# Exploring a minibinder for MsrB

The target is the bacterial peptide methionine sulfoxide reductase MsrB.

Target sequence: MGVSAAGYDLTPLTPEQIEEKAADLTPEERKVLLDHGTEHPFCGTLLDNKKAGAYYCRLCDLPLFSSDSKFDSGTGWPSFFQPFDPEHIRYLEDTSMGMARTEIRCPRCDSHLGHVFPDGPPPTGKRYCLNSVAMVFQENQ

Starting binder: RLITWDDFSEEEKEKMVEKFKKNGRDPEAFIYTILTMLADDVEDEEEFEEMKEMVEDFAEEKFNQ

Co-folded model of the target and the binder:
């Protein structure tokens, strides 16, 4: 169990804690976060959000991305070039279906967020593509 | 409620191609993105291969224009 460099508790949630927090999720949110579903492109409410602030995990409220790293990738899913903190994203390699993919998850609640690609902009060269329903935006005060 | 390539409108598909081209990305990057995001939404490997063929055919047509 640890605390990130940014000062956030990274202790994994228990299955009971996950289910308690999931009680308020819609069926779509639940399918994406808990069952690895993908939201329809161009339909997410955060795709065109240009406000300054941070994007938090919908289930456990861990900050995942800052608006400073958000960019328009044209893919129909929200895209970022780096996480809020390097330790706030869990990476899983998946070679199913005959291709290699890198899934990203919240390290606290293990929620499915989306995938990361090596074709992003400077400074990282990474493109983190997320389902909007996996995040809650909080505007800077 | 999972989605497939057929759930994208023609306008959505063309918008994605235009943006990928403007960012200097090639058709392989487009194909890889679509297949990566949608692979968990298909029921089995046969359905995935059908989707892959459709996405590849679309990319070949649109990126060569």
């Amino acid at each position: 169990m640890g605390v990130s460099a940014a000062g956030y508790d990274l202790t994994p949630l228990t299955p009971e804690q996950i289910e308690e927090k999931a009680a308020d999720l819609t069926p779509e949110e639940r399918k994406v976060l808990l069952d690895h579903g993908t939201e329809h492109p161009f339909c997410g409410t955060l795709l065109d959000n240009k406000k300054a602030g941070a994007y938090y995990c919908r289930l456990c409220d861990l900050p995942l991305f800052s608006s400073d790293s958000k960019f328009d990738s044209g893919t129909g899913w929200p895209s970022f070039f780096q996480p809020f903190d390097p330790e706030h994203i869990r990476y899983l390699e998946d070679t199913s279906m005959g291709m290699a993919r890198t899934e990203i998850r919240c390290p606290r609640c293990d929620s499915h967020l989306g995938h990361v690609f090596p074709d992003g902009p400077p400074p990282t060269g990474k493109r983190y593509c997320l389902n909007s329903v996996a995040m809650v935006f909080q505007e800077n005060q | 409620r999972l989605i497939t390539w057929d759930d994208f409108s023609e306008e959505e598909k063309e918008k994605m191609v235009e943006k990928f081209k403007k960012n200097g990305r090639d058709p392989e990057a487009f194909i890889y993105t679509i297949l990566t995001m949608l692979a968990d939404d298909v029921e089995d490997e046969e359905e995935f291969e059908e989707m892959k063929e459709m996405v590849e055919d679309f990319a070949e047509e649109k990126f060569n224009q």

All structures and binding changes described here are computed predictions, not laboratory measurements.

## 1. Candidate R25K

Would you expect R25K to push the binder's affinity up or down?

Prediction: Neither direction, it seems. R25, in a binder loop, forms a salt bridge with the target's D119 and hydrogen bonds to the backbone of S73 and D119, but lies near the positively charged target residue R127. Lysine keeps only the bond to the D119 backbone. Shedding the repulsion may offset the lost attractions. The starting binder remains the working design.

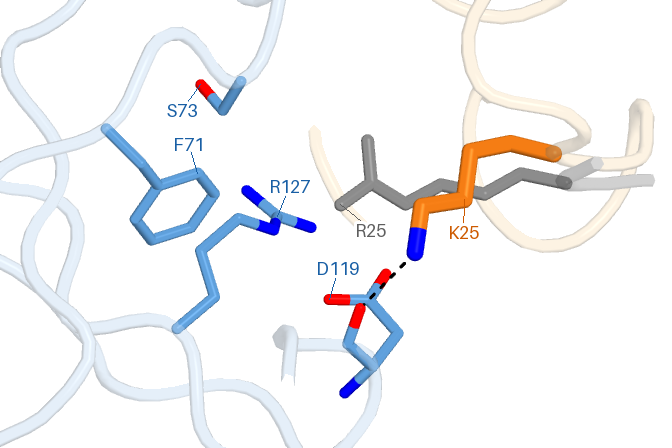
R25K, with the old side chain in gray, the new one in orange and target residues including S73, D119 and R127 in blue. These views use one predicted model apiece and draw its polar contacts as dashes; the text follows the consensus of the predictions, so the two can differ.

## 2. Candidate E12I

True or false: is the E12I variant predicted to bind less tightly than the working design?

Prediction: False; binding is roughly equal. E12, in the binder's first helix, rests against the target's F42. Isoleucine might seem a natural partner for that ring, but it only grazes P41 and F42, and binder D7 loses its backbone hydrogen bond to target H40. Greasiness probably helps little without a close fit. E12 stays.

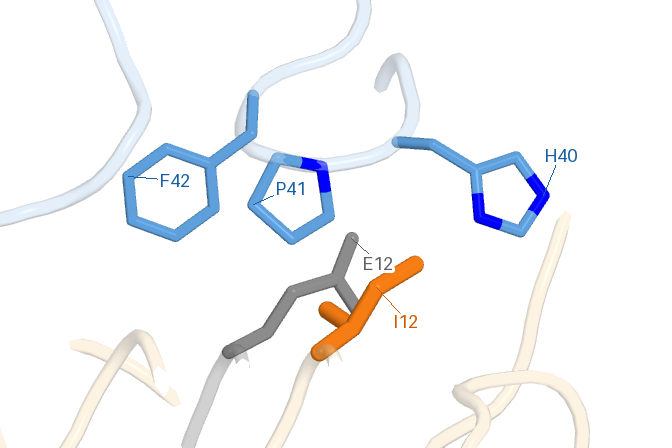
E12I beside the target's H40, P41 and F42.

## 3. Candidate I3P+E12Q+R25Y+Y32D

Hypothetically, would I3P+E12Q+R25Y+Y32D make this binder worse or better at binding?

Prediction: Neither better nor worse. P3, in the binder's opening loop, adds the target's T38 to an existing contact with H40, and Q12 still meets F42. Y25 gives up the salt bridge to target D119 but keeps the bond to its backbone. In the second helix, D32 loses tyrosine's hydrogen bond to the target's A100 backbone and most of its contact with F117. Gains and losses may cancel, and the set is not kept.

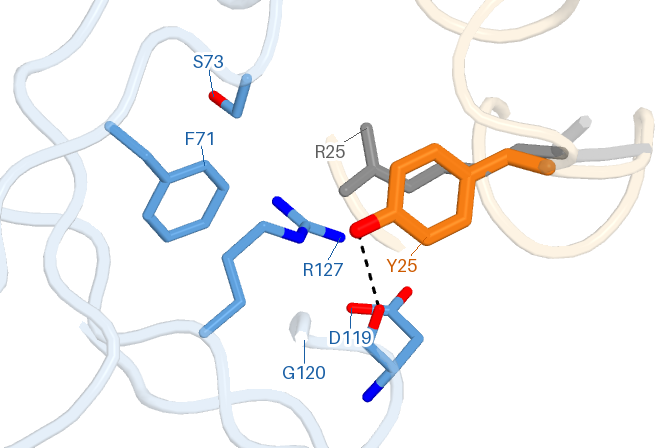
R25Y among the target's S73, D119 and R127.

## 4. Candidate D40Q

If D40Q went into the binder, would the modelled complex be more or less stable?

Prediction: About equally stable. D40, in the second helix, pairs with the target's R101 but sits near its negatively charged D94. Neutral glutamine loses both the attraction and the repulsion. It instead hydrogen bonds to target T38, H112 and the H36 backbone, and leans on H115. This looks like an even exchange of polar interactions, and D40 stays.

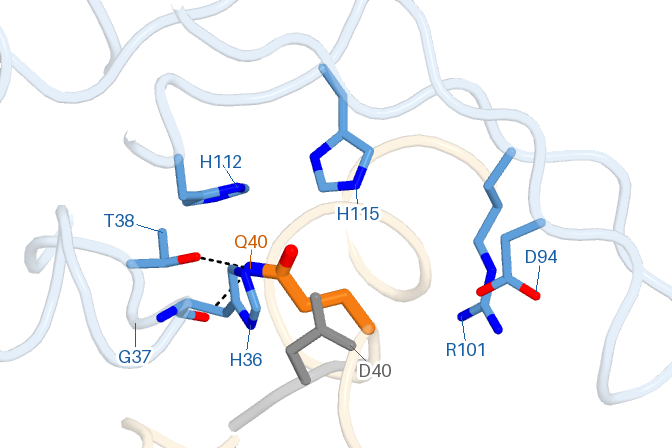
D40Q with target residues including H36, T38, D94, R101 and H112.

## 5. Candidate K19G

How would you expect the K19G variant to bind compared with the working design?

Prediction: It binds more tightly. K19, in the first helix, makes a salt bridge with the target's D72 and lies against G74. Glycine only brushes that loop, while binder N23 gains contact with the target's S73. An exposed salt bridge is often worth little, and removing the side chain may let the helix settle against the loop. K19G joins the working design.

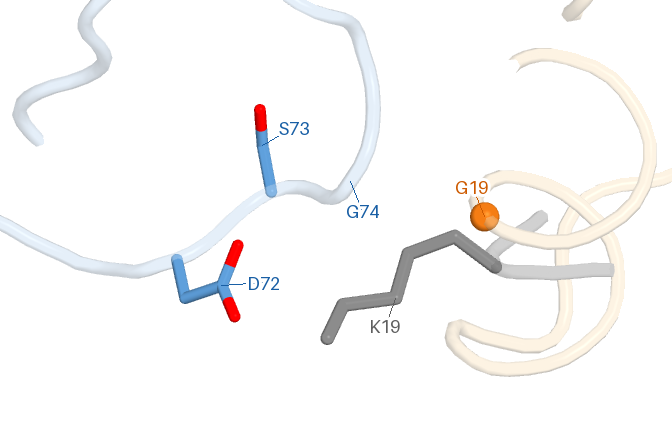
K19G next to the target's D72, S73 and G74.

## 6. Candidate L2Q+F20H+T36Q+E45F

Which should bind more tightly, the L2Q+F20H+T36Q+E45F variant or the working design?

Prediction: The working design, by a wide margin. Near the binder's N-terminus, Q2 trades leucine's contacts with target K31 and G37 for a hydrogen bond to the D35 backbone. H20 still meets the target's T75, and F45, in the third helix, makes fuller contact with M97.

T36, in the second helix, fits against the target's R101, H115 and F117. The longer Q36 rearranges these contacts and reaches target M99 and A100. Binder R25 also loses its bond to the target's D119 backbone. Replacing snug side chains with more polar ones may be costly, but no single substitution can be blamed. All are discarded.

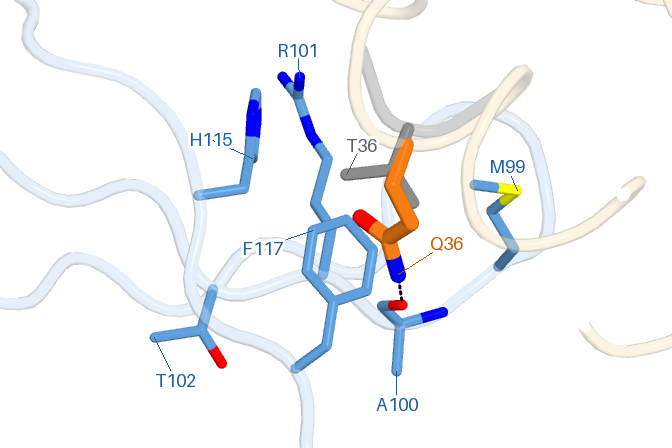
T36Q among the target's M99, A100, R101, H115 and F117.

## 7. Candidate F8L

In your opinion, does F8L move the predicted affinity up or down?

Prediction: Up. F8, in the loop before the first helix, touches the target's P41 and W77. Leucine leaves W77 and nestles against H40 and P41. The smaller, still nonpolar side chain may suit this target loop better, although the contacts alone do not show why. F8L is carried forward.

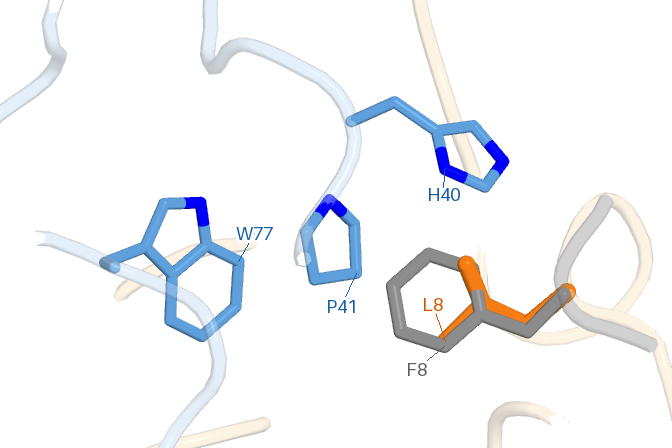
F8L near the target's H40, P41 and W77.

## 8. Candidate L8V+K15W+G19Y+L35I

True or false: should L8V+K15W+G19Y+L35I bind less tightly than the working design?

Prediction: False; the two bind about equally. V8 keeps the target's P41 but loses H40, and I35 meets M99 as leucine did. In the first helix, W15 spans target F42 and G74, while Y19 lies along D72, S73 and G74 and hydrogen bonds to the D72 backbone. Meanwhile, binder E12 and N23 lose their hydrogen bonds to the target's H40 and S73.

The aromatic rings may repay what is lost. A large residue can evidently be accommodated at position 19, at least in this company. The working design is unchanged.

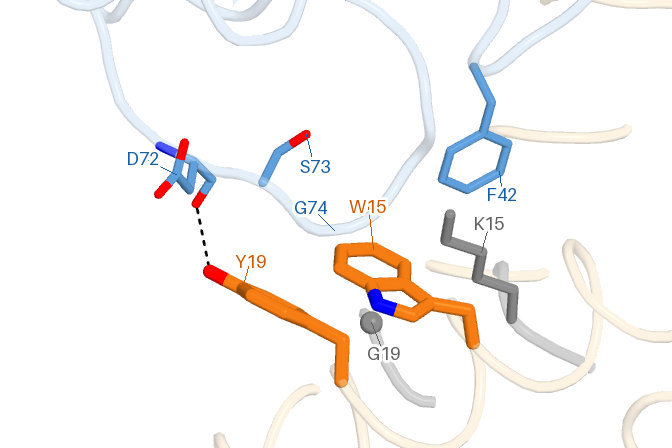
G19Y and K15W along the target's F42, D72, S73 and G74.

## 9. Candidate I3P+K15R+A39L+D41N

Suppose the binder carried I3P+K15R+A39L+D41N: would you expect worse or better binding?

Prediction: Far better. P3 touches the target's E39 as well as H40, and R15 keeps lysine's contact with F42. At the end of the second helix, L39 reaches target M97 in addition to R101. Binder D41 only skimmed the target's G37 and T38, whereas N41 sits against T38 and hydrogen bonds to its backbone. Binder L38 gains contact with target W77, and binder D40 no longer lies near the like-charged target D94.

Leucine plausibly fills space that alanine left open, and asparagine can donate a hydrogen bond where aspartate cannot. The credit belongs to the group, since none was tested alone. All four enter the working design.

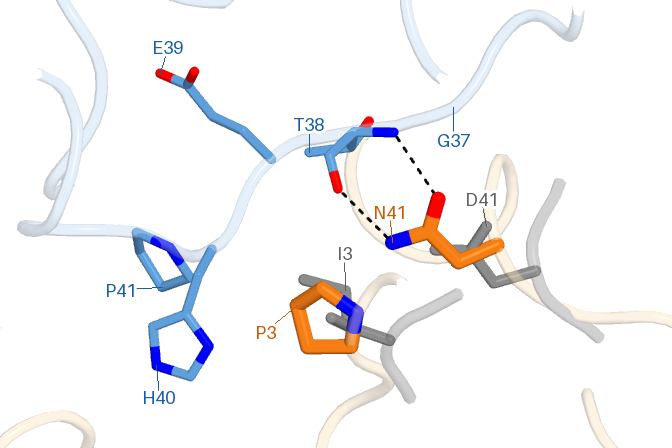
I3P and D41N beside the target loop from G37 to P41.

## 10. Candidate G19T

With G19T in the binder, would the computed complex be more or less stable?

Prediction: Much less stable. Threonine presses on the target's G74, which glycine hardly reached. Binder N23 loses both its contact and its hydrogen bond with target S73, and binder E12 loses its close fit against target H40. A side chain that branches so near the backbone may prop the helix away, without the compensating contacts that tyrosine made. G19 stays.

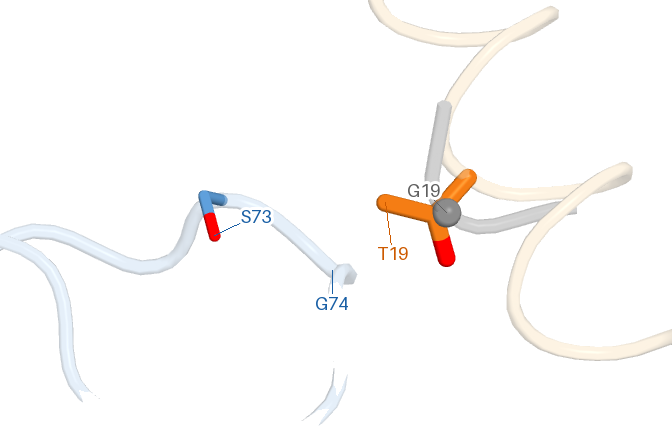
G19T facing the target's S73 and G74.

## 11. Candidate M37G

Compared with the working design, how is the M37G variant likely to bind?

Prediction: It binds more weakly. From the second helix, M37 reaches into a pocket formed by the target's T38, W77, H115, F117 and C129. Glycine retains only the backbone hydrogen bond to T38, and binder D40 loses its bonds to target T38 and H112. Emptying this largely nonpolar pocket is the likely cost, and glycine may also loosen the helix. M37 is retained.

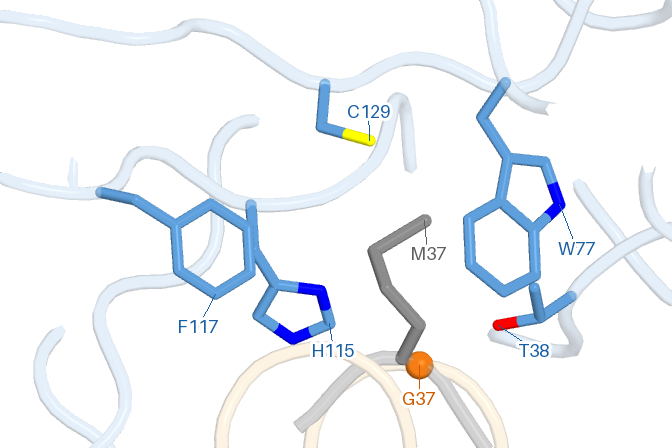
M37G amid the target's T38, W77, H115, F117 and C129.

## 12. Candidate M16L

Comparing the M16L variant with the working design, which is predicted to bind more tightly?

Prediction: Neither; they look equivalent. M16, in the first helix, lies against the target's P41, F42 and W77. Leucine keeps F42 and exchanges the others for T75, while binder I34 picks up W77. A nonpolar residue of similar size seems to serve as well here. The working design keeps M16.

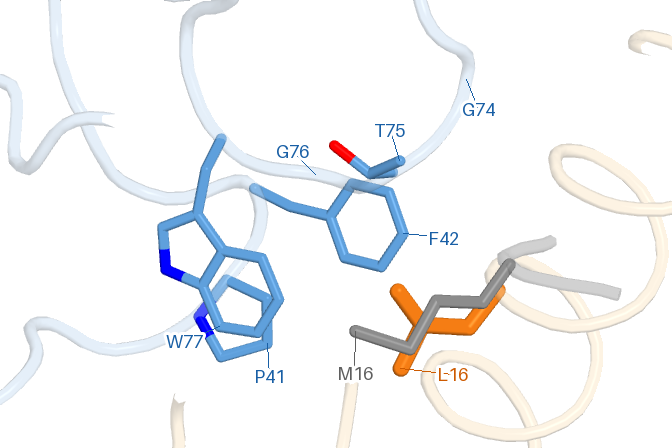
M16L with target residues including P41, F42, T75 and W77.

## 13. Candidate T4I

What is your guess: does T4I raise or lower the modelled affinity?

Prediction: It appears to do neither. Position 4 lies in the binder's opening loop, and neither threonine nor isoleucine makes lasting contact with the target. Binder E12 loses its close fit against target H40, with no evident penalty. T4 stays.

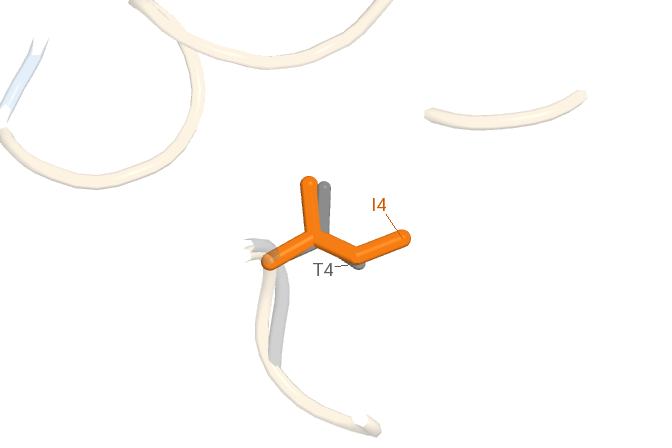
T4I, with no target residue close enough to be drawn.

## 14. Candidate T33E

True or false: is the T33E variant expected to bind less tightly than the working design?

Prediction: True, it binds less tightly. T33, in the second helix, touches the target's F117 and hydrogen bonds to R127. Glutamate keeps the F117 contact, forms a salt bridge with R127 and bonds to T75, but binder R25 loses its bond to the target's D119 backbone. The new interactions may not repay the cost of stripping water from a charged group and disturbing a neighbour. T33E is dropped.

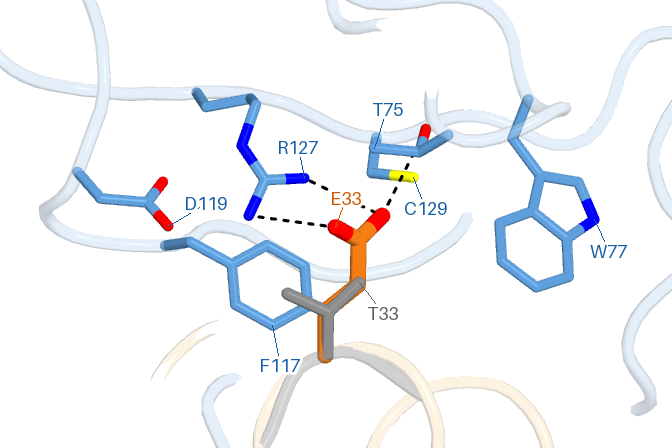
T33E among target residues including T75, F117, D119 and R127.

## 15. Candidate M54Q

In principle, would M54Q make the binder worse or better at binding its target?

Prediction: Neither better nor worse. Position 54, in the third helix, has no consistent contact with the target as either methionine or glutamine. That probably explains why the added polarity makes no clear difference. M54 remains.

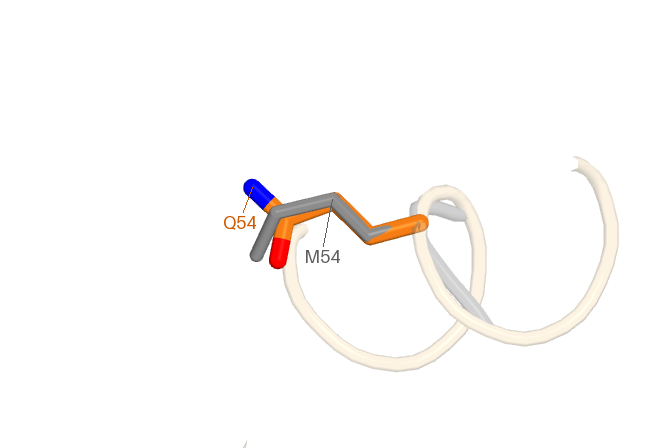
M54Q, with no target residue near enough to appear.

## 16. Candidate M16Y

If the binder took on M16Y, would the predicted complex gain or lose stability?

Prediction: It would be far less stable. Tyrosine keeps methionine's contacts with the target's P41, F42 and W77, and adds contact with T75 and a hydrogen bond to its backbone. However, binder R25 loses its close fit against target D119 and its bond to that backbone. Since leucine was tolerated, the larger, rigid ring may be shifting the binder out of its preferred position. M16 is kept.

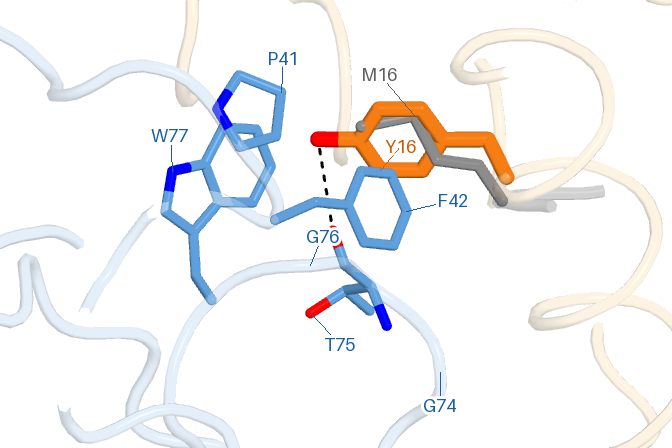
M16Y against the target's P41, F42, T75 and W77.

## 17. Candidate P3W+L8V+G19S+L39Q

How would you describe the expected binding of P3W+L8V+G19S+L39Q relative to the working design?

Prediction: It binds far more weakly. W3 spreads over the target's T38 to P41 and W77, bonding to the T38 and E39 backbone, while V8 loses P41 and scarcely reaches H40. S19 meets target G74, much as threonine did. Q39 keeps leucine's contacts and adds a hydrogen bond to target R101. Elsewhere, binder E12 lets go of target H40, and binder M16 of target W77.

Tryptophan may displace its neighbours, and serine may crowd the target loop, but their effects cannot be separated. The set is not adopted.

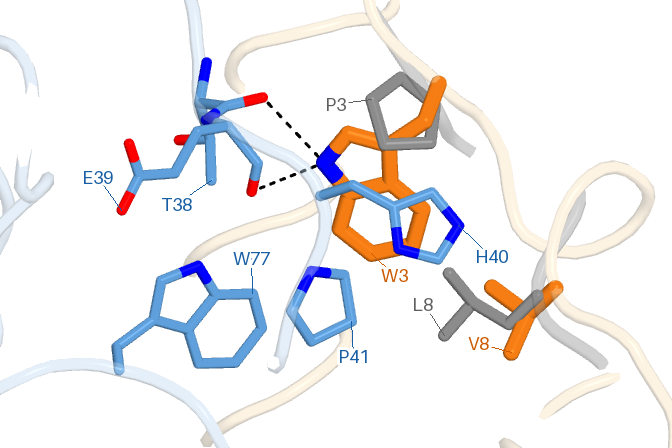
P3W and L8V beside the target's T38, E39, H40, P41 and W77.

## What MsrB wants from a binder

The best design is candidate 9, which carries I3P+F8L+K15R+K19G+A39L+D41N. It is predicted to bind far better than the starting binder, with a confidently modelled interface.

Final binder: RLPTWDDLSEEEKERMVEGFKKNGRDPEAFIYTILTMLLDNVEDEEEFEEMKEMVEDFAEEKFNQ

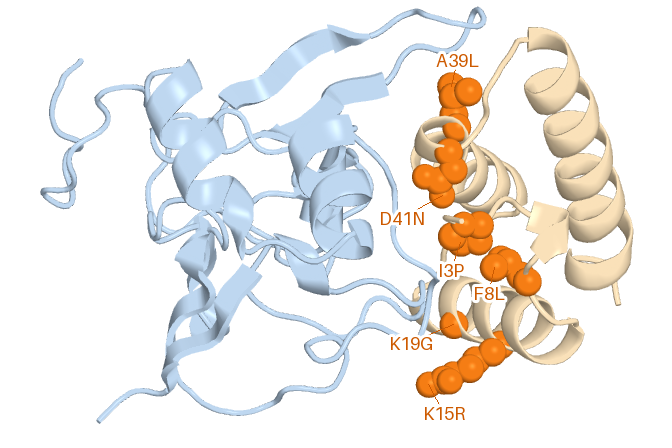
The whole final complex, with the target in pale blue, the binder in pale orange and side chains that differ from the start as orange spheres.

The predictions favor an interface built around the binder's second helix. M37 supplies a nonpolar side chain to the pocket lined by the target's W77, H115, F117 and C129. Compact T33 and T36 sit against the target's F117, with T33 preferred to glutamate. At the helix's end, L39 covers target M97 and R101, D40 pairs with R101, and neutral N41 bonds to the T38 backbone, though L39 and N41 are supported only as part of a group.

Along the target's H40, P41 and F42, the predictions favor medium-sized nonpolar residues: leucine at binder position 8, and methionine or leucine at 16. Glycine is the best-supported choice at 19, opposite the target's S73 and G74. Binder position 25 tolerates substitution, but its bond to the target's D119 backbone may be worth protecting, as it disappeared in several candidates with weaker predicted binding. Positions 4, 12 and 54 were indifferent to the changes tried.

The predictions argue against emptying the pocket at binder position 37, or placing tyrosine at 16, threonine at 19 or glutamate at 33. An added hydrogen bond or salt bridge is no guarantee of tighter modelled binding, so judge each new side chain by what its neighbours lose as well as by what it gains.